User: I have a nanobody designed against a CBM2 domain-containing protein. How does it sit on its target?

Target: MAVYSVVNSWSGGFQGSVEVMNHGTSPLNGWAVQWKPGTGTTIGSAWNGALTKGSDGSVTVRNVDHNRVINPDGSVTFGFTATSSGNNFPVGTIGCVG

Starting nanobody: QVQLQESGGGLVQSGGSLRLSCAASRNISSFAWMGWYRQAPGNQRELVASILSNDSTDYVDSVKGRFTISRDIAENTVYLQMNSLNPEDTAVYYCKGSAVVNFEWEHYWGKGTQVTVSS

In silico complex, binder last:
């Protein structure tokens, strides 16, 4: 399950923080969060996560080495910057993939 | 200081219904999301239902169609309506709220309320 919040905003952009949670009963070994930002929203950069942009406008943020494992009832956090307004995340990420 | 207080638990017969309440000491619209968890003896605590700040909801499969999470911003309260209860729903139910404070995610937990479903 992944949930984001806007933590800072300015004219033409914002900064988001995402919490990636393991609500399962076994450790996750690797995780990825994928979504398609709304029209006019572009993800610029990310930290504590490896950003990849798809040709269809989707974005994927995968774990980095130091936060790859999420134990049960645990979480990791990544941040990102974006331009424009609006951003859509999935309601949650259950069973993250490596 | 944020406080969450659950109520509405108790003993109920199989097939019965209960409504849990979670009263918050702060405006619940300030949370990015809130949820209900449960923990039966000998088991890990599991998420049962969640509600986001846009009122989008999600449920664990075992309660879909039986449980409904909702909130009332004016009463500053999150609810869990539990219908068609069975003994496997017996657990301590916890309310959780989550928000970002100073660029860090903070989690607030209630103390829990016991739900016991007899056969």

Model: It lies mostly against the target's strands. With each chain numbered sequentially, not by an antibody scheme, binder Trp105 in CDR3 rests on target Val3, Tyr4, Ser5, Ser17, Glu19 and Thr77 and hydrogen-bonds to Ser17. In the same loop, His107 hydrogen-bonds to target Glu19, while Val100 and Phe103 meet target Val7. Trp33 in CDR1 covers target Met1, Val3 and Met21, and framework Leu47 touches target His23. All structures and binding changes here are computed, not measured.

User: Does D58V with W105H and H107R sacrifice binding strength?

Model: Yes, predicted strength falls. Binder Asp58 in CDR2 has no steady partner, but the other substitutions replace the side chains bonded to target Ser17 and Glu19. The variant has no reliable pose, so its contacts are unknown. The starting design remains the parent, the base for further substitutions.

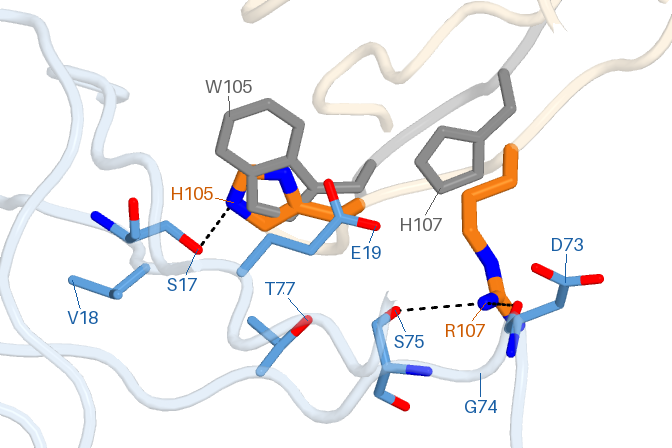
W105H and H107R near target Ser17, Glu19 and Thr77, with old side chains gray, new ones orange and target residues blue. Dashes in these pictures mark polar contacts in a single prediction; the description keeps to bonds found in a majority of the models.

User: I'm thinking about A32H with W105T. Worth it?

Model: Probably not; binding is predicted to fall. Binder Ala32 only grazes target Val3 and Ser5, whereas Trp105 spans a surface that threonine is probably too small to cover. No dependable pose emerges to confirm this.

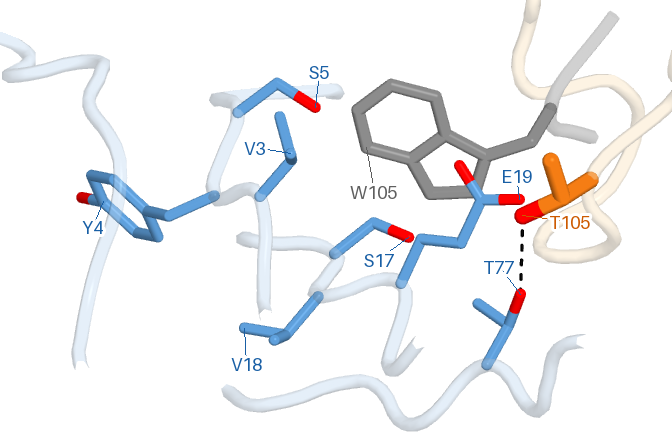
W105T beside target Val3, Ser5, Ser17 and Glu19.

User: Does the L52F and D58F variant enhance binding?

Model: No, it reduces predicted binding. In the parent's CDR2, Leu52 brushes target Met1 and Val3, and Asp58 holds nothing steadily. With both aromatic rings added, the binder cannot be placed confidently, and the old contacts don't explain why.

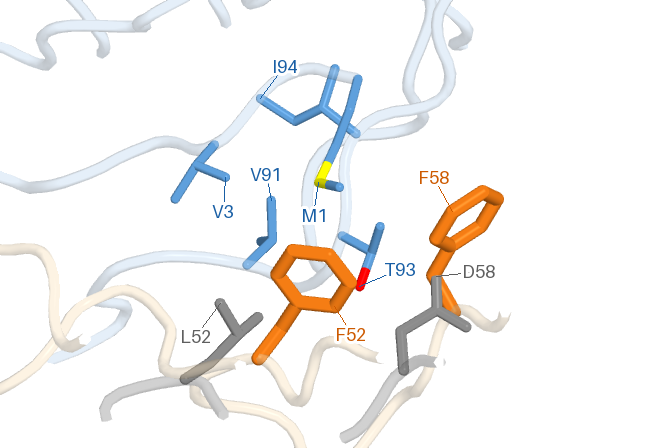
L52F and D58F near target Met1, Val3 and Val91.

User: Is binding better after L52G, S56I and F103L, or not?

Model: It's predicted to be worse. The binder gives up Leu52's side chain and the ring against target Val7, while Ser56 has no regular contact to lose. Reduced nonpolar packing could be responsible, but the new pose is uncertain.

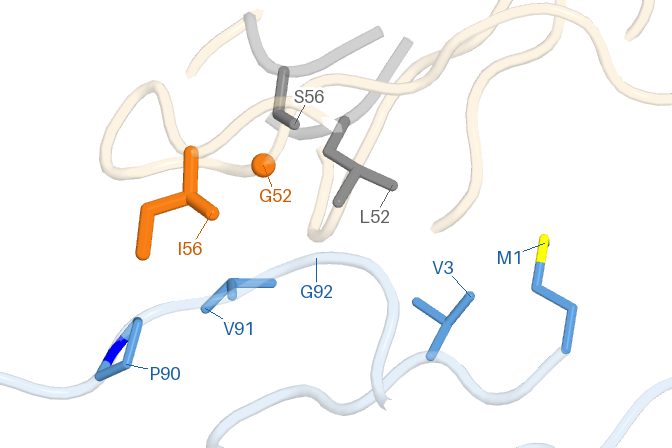
L52G and S56I near target Met1, Val3 and Val91.

User: Do D58Y and W105D cost binding strength?

Model: Yes, a loss is expected, and no clear pose forms. Binder position 58 starts without a stable contact, while aspartate at 105 swaps a broad ring for a small negative group that may be repelled by target Glu19.

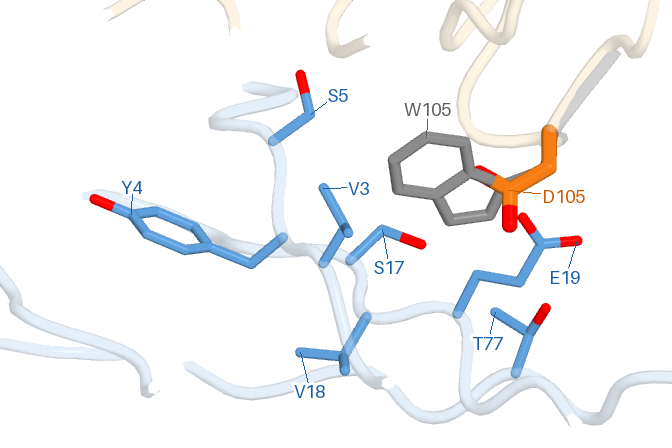
W105D, laid onto the parent's pose, near target Ser5, Ser17 and Glu19.

User: Would W33F with W105R be worthwhile?

Model: Probably not; computed binding weakens. Phenylalanine offers less surface to target Met1, Val3 and Met21. Arginine could in principle pair with target Glu19, but lacks tryptophan's wide aromatic face. The variant's placement is too uncertain to separate these effects.

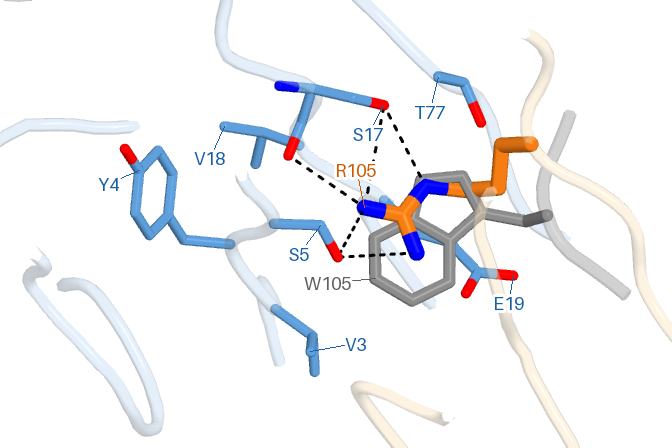
W105R beside target Val3, Ser17, Glu19 and Thr77.

User: Does combining S50I, V100I and F103M strengthen binding?

Model: No, modelled binding drops. Binder Ser50 only skims target Met1, and the other substitutions reshape the side chains on target Val7. Both stay hydrophobic, so shape may matter, though there is no trustworthy pose to inspect.

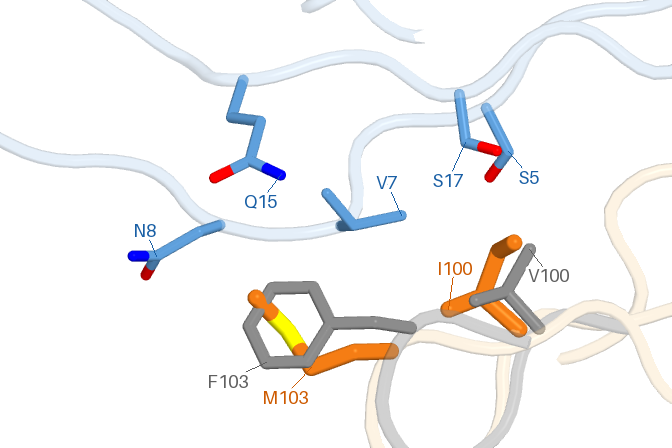
V100I and F103M near target Ser5, Val7 and Gln15.

User: Is binding better with D58K, S98H and F103Y?

Model: Yes, far better by prediction, and this variant becomes the parent. In CDR3, Ser98 has no steady partner, but His98 hydrogen-bonds to target Glu19. Binder Tyr103 keeps the packing on target Val7, Lys58 now brushes target Met1, and Trp33 gains contact with target His23. Another donor for the Glu19 carboxylate is a plausible reason, although no substitution is isolated.

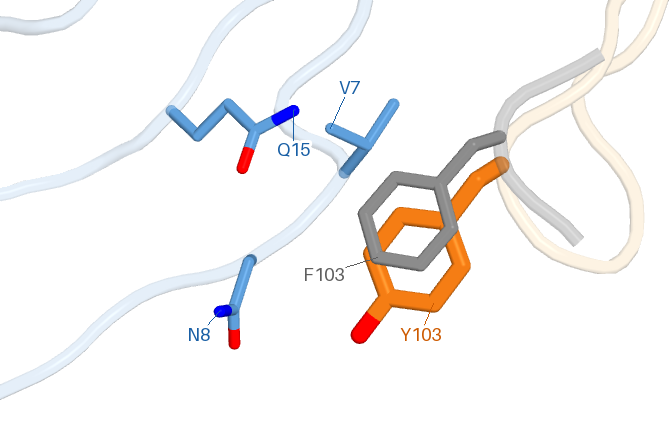
F103Y beside target Val7, Asn8 and Gln15.

User: Does Y103T with W105Y sacrifice strength?

Model: Yes, predicted binding falls sharply, with no convincing pose. The binder loses the ring on target Val7 and the tryptophan bonded to target Ser17, which in this parent also reaches Val18. Tyrosine may not reproduce that fit despite being aromatic.

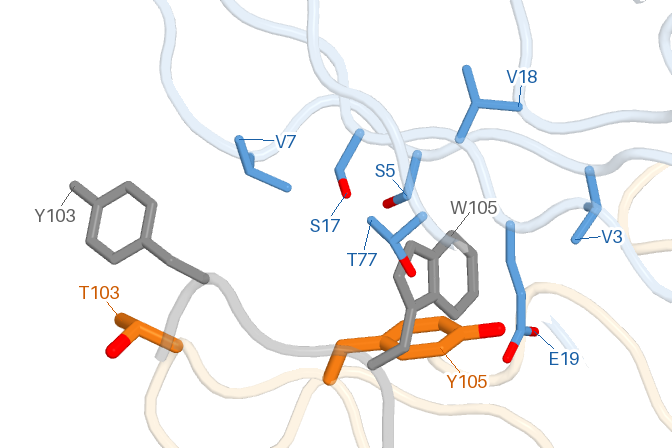
W105Y and Y103T, laid onto the parent's pose, near target Val7, Ser17 and Glu19.

User: How about A32I with V100L? Worth making?

Model: Probably not; weaker binding is expected. Binder Ile32 keeps alanine's contact with target Val3 and adds Ser5 and Val91. Binder Leu100 stays on target Ser5 but trades Val7 for Ser17. Leaving that nonpolar partner may outweigh the added packing.

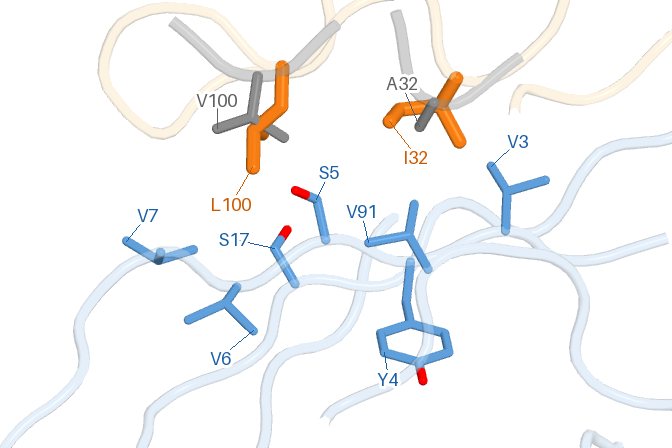
A32I and V100L among target Val3, Ser5, Val7, Ser17 and Val91.

User: Does the S53D and H98I variant enhance binding?

Model: No, it lowers computed binding. Binder Ile98 lies against target Val3 and Met21 but cannot keep histidine's bond to Glu19. Binder Asp53 newly grazes target Val91, framework Tyr37 bonds to target His23, and framework Gln44 meets target Thr25. The lost bond may matter more than these gains, though the added charge could also hurt.

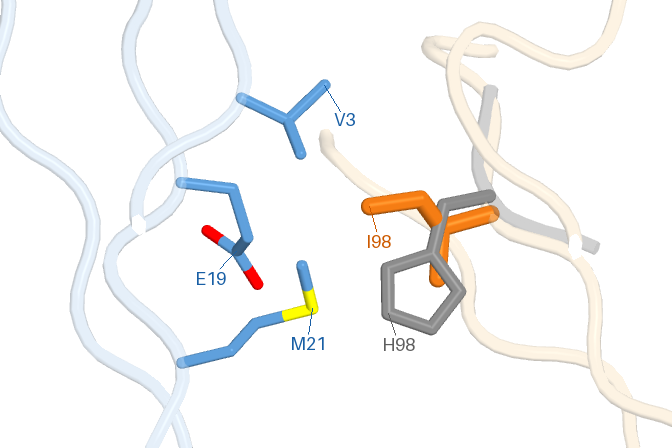
H98I beside target Val3, Glu19 and Met21.

User: Is binding better after V100T and E106V, or not?

Model: Better, the prediction says, and both carry forward into the parent. Binder Thr100 retains valine's packing on target Ser5 and Val7 and adds a hydrogen bond to Ser5. A valine-like shape with a hydroxyl seems suited to this partly polar patch. Binder Tyr103 also gains a bond to target Asn8 and contact with Gln15. Position 106 has no lasting contact either way, but removing its charge could contribute.

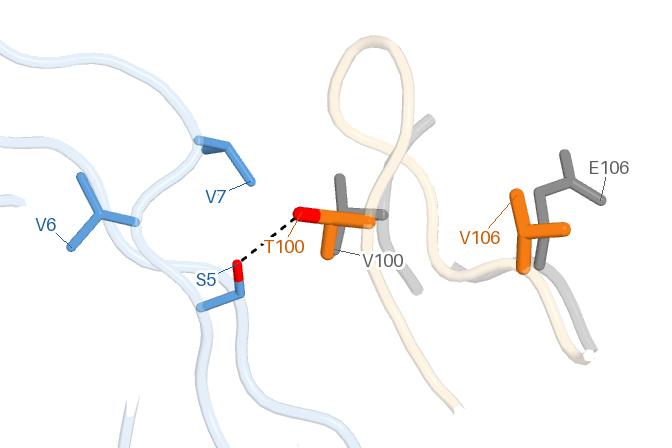
V100T and E106V with target Ser5, Val6 and Val7.

User: Do S30V and Y103A give up binding strength?

Model: No, predicted strength is about the same, and the parent stays. Binder position 30 remains out of steady contact. Ala103 still meets target Val7 but loses tyrosine's contacts with Asn8 and Gln15, hydrogen bond included, which suggests those add little.

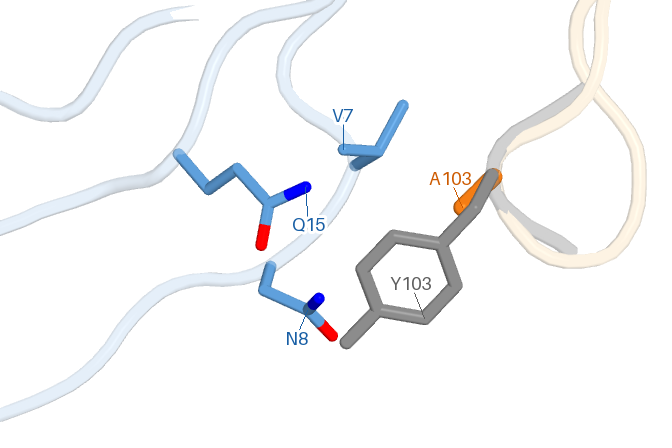
Y103A beside target Val7, Asn8 and Gln15.

User: I'm considering L52V, Y103I and W105Y. Worth it?

Model: Probably not; a large drop is predicted, and the pose is unresolved. The parent's Leu52 rests on target Met1, Tyr103 bonds to target Asn8, and Trp105 bonds to target Ser17. Since alanine seems tolerated at 103 and both W105Y variants fare very poorly, losing tryptophan is the leading suspect.

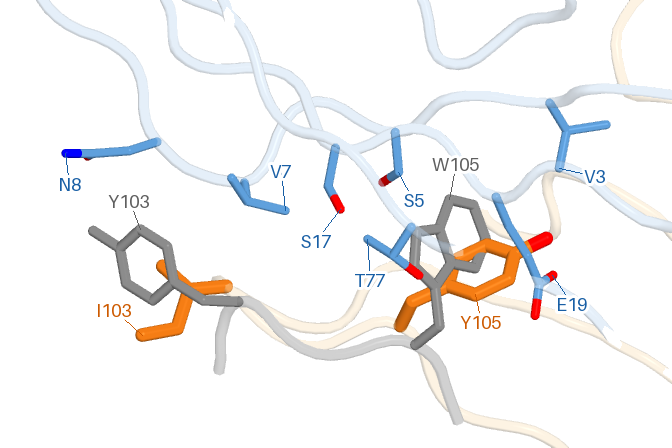
W105Y and Y103I, laid onto the parent's pose, near target Val7, Asn8, Ser17 and Glu19.

User: Does S30N with S53A improve binding?

Model: No, modelled binding is essentially unaltered, so neither is kept. These CDR1 and CDR2 positions make no sustained contact before or after, which fits that result.

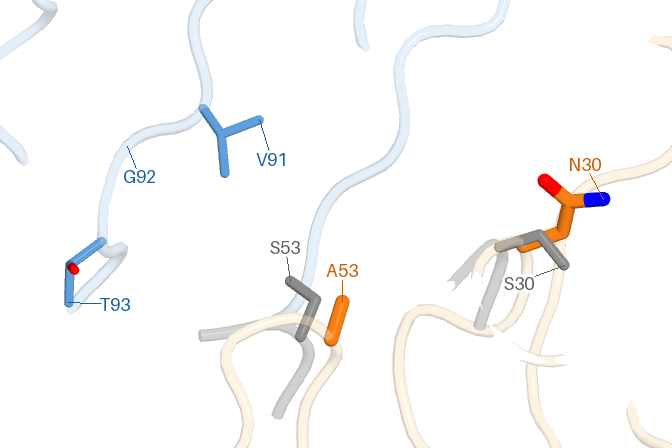
S53A and S30N with target Val91, Gly92 and Thr93.

User: Is binding any better with L52S, H98Y and W105N?

Model: No, it's predicted to be much worse. The variant replaces the binder's leucine on target Met1, its histidine bonded to target Glu19 and its tryptophan across the strands. With no credible pose, the loss cannot be divided among them.

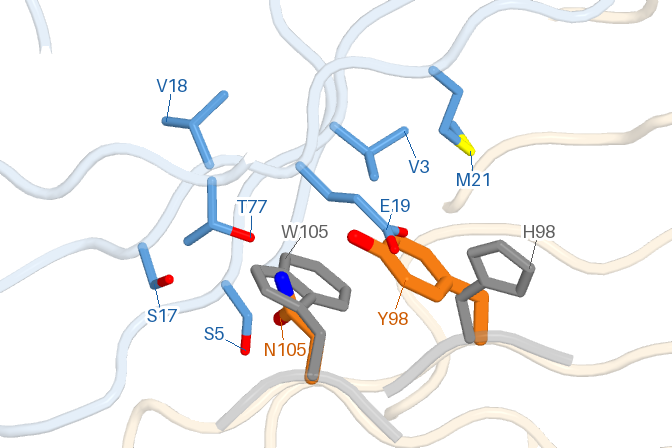
W105N and H98Y, laid onto the parent's pose, near target Val3, Ser17, Glu19 and Met21.

User: Does S50G with A99L sacrifice binding strength?

Model: No, predicted strength improves, making this the parent. Binder Gly50 loses serine's faint touch on target Met1, and position 99 has no steady contact before or after. Elsewhere, binder Trp33 trades target Met21 for Met1, Tyr37 bonds to target His23, and Leu52 settles on target Val3. Binder Ala32 and Lys58 lose their packing on target Val3 and Met1, respectively. The binder may be reseating, but direct contacts don't explain the gain.

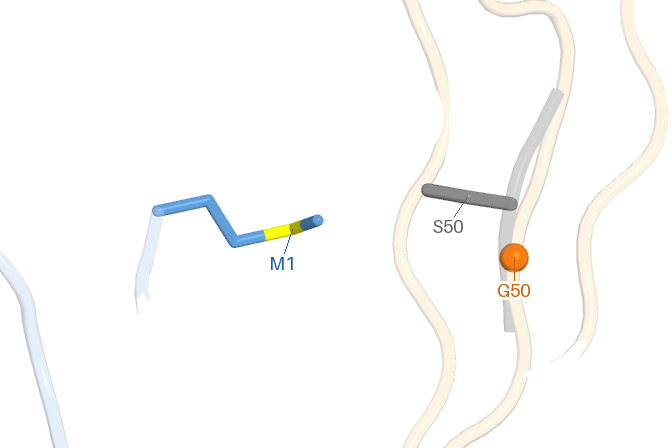
S50G near target Met1.

User: Is H98K with H107L worth trying?

Model: Probably not; binding is expected to fall steeply, and no reliable placement emerges. Both binder histidines hydrogen-bond to target Glu19. Leucine's side chain cannot do so, and lysine's complementary charge apparently doesn't compensate, perhaps because the geometry matters.

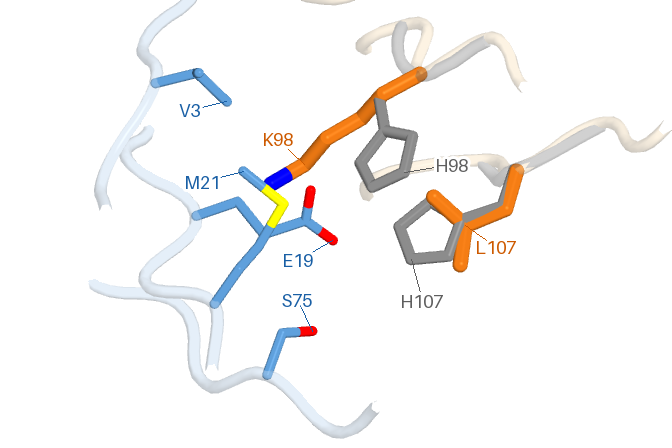
H98K and H107L, laid onto the parent's pose, near target Glu19, Met21 and Ser75.

User: Does the L52H and Y103I variant enhance binding?

Model: No, it reduces predicted binding. Binder Leu52 packs against target Val3, whereas His52 only grazes Ala2, Val3 and Val91. Binder Ile103 keeps target Val7 but loses Asn8 and Gln15. Binder Lys58 regains target Met1, while Trp33 and Thr100 lose packing on target His23 and Ser5, respectively. Alanine at 103 sheds the same contacts with little effect, so the polar His52 or isoleucine's branched shape may be responsible.

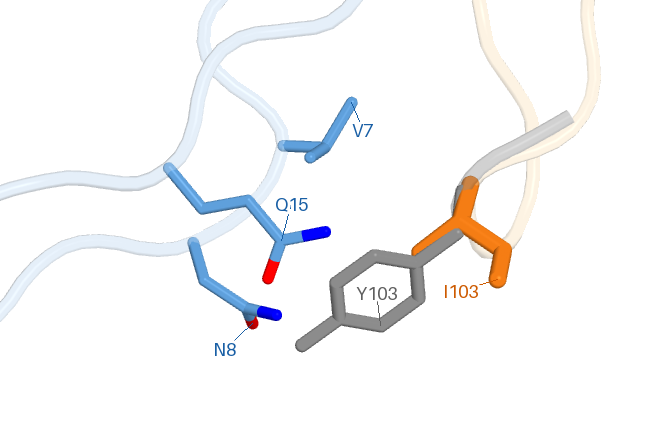
Y103I beside target Val7, Asn8 and Gln15.

User: Which design comes out best overall?

Model: The one carrying S50G, D58K, S98H, A99L, V100T, F103Y and E106V. It is predicted to bind far better than the start, with moderate confidence in its modelled interface.

Its sequence: QVQLQESGGGLVQSGGSLRLSCAASRNISSFAWMGWYRQAPGNQRELVAGILSNDSTKYVDSVKGRFTISRDIAENTVYLQMNSLNPEDTAVYYCKGHLTVNYEWVHYWGKGTQVTVSS

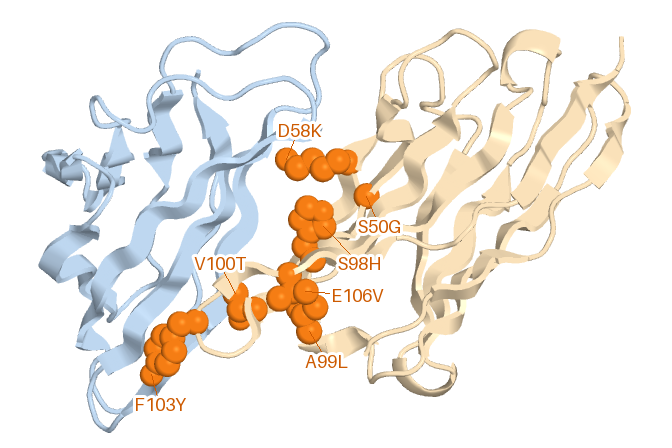
The final complex, with the target pale blue, the binder pale orange and side chains that differ from the start as orange spheres.

User: So what does this target want from a binder?

Model: The predictions favor a CDR3 with tryptophan at 105, lying across the strands and bonding to target Ser17, histidines at 98 and 107 bonding to target Glu19, and a compact threonine at 100 against target Ser5 and Val7. Binder position 103 also meets target Val7, but seems not to need a ring. Around these, binder Trp33 and Leu52 supply nonpolar cover for the target's Met1 and Val3 patch, while framework Tyr37 and Leu47 hold target His23.

The predictions argue against replacing binder Trp105, even with tyrosine, removing the histidines, or enlarging position 100. Every variant that replaces Leu52 also fares worse. Because substitutions always come in groups here, each of these preferences remains an inference.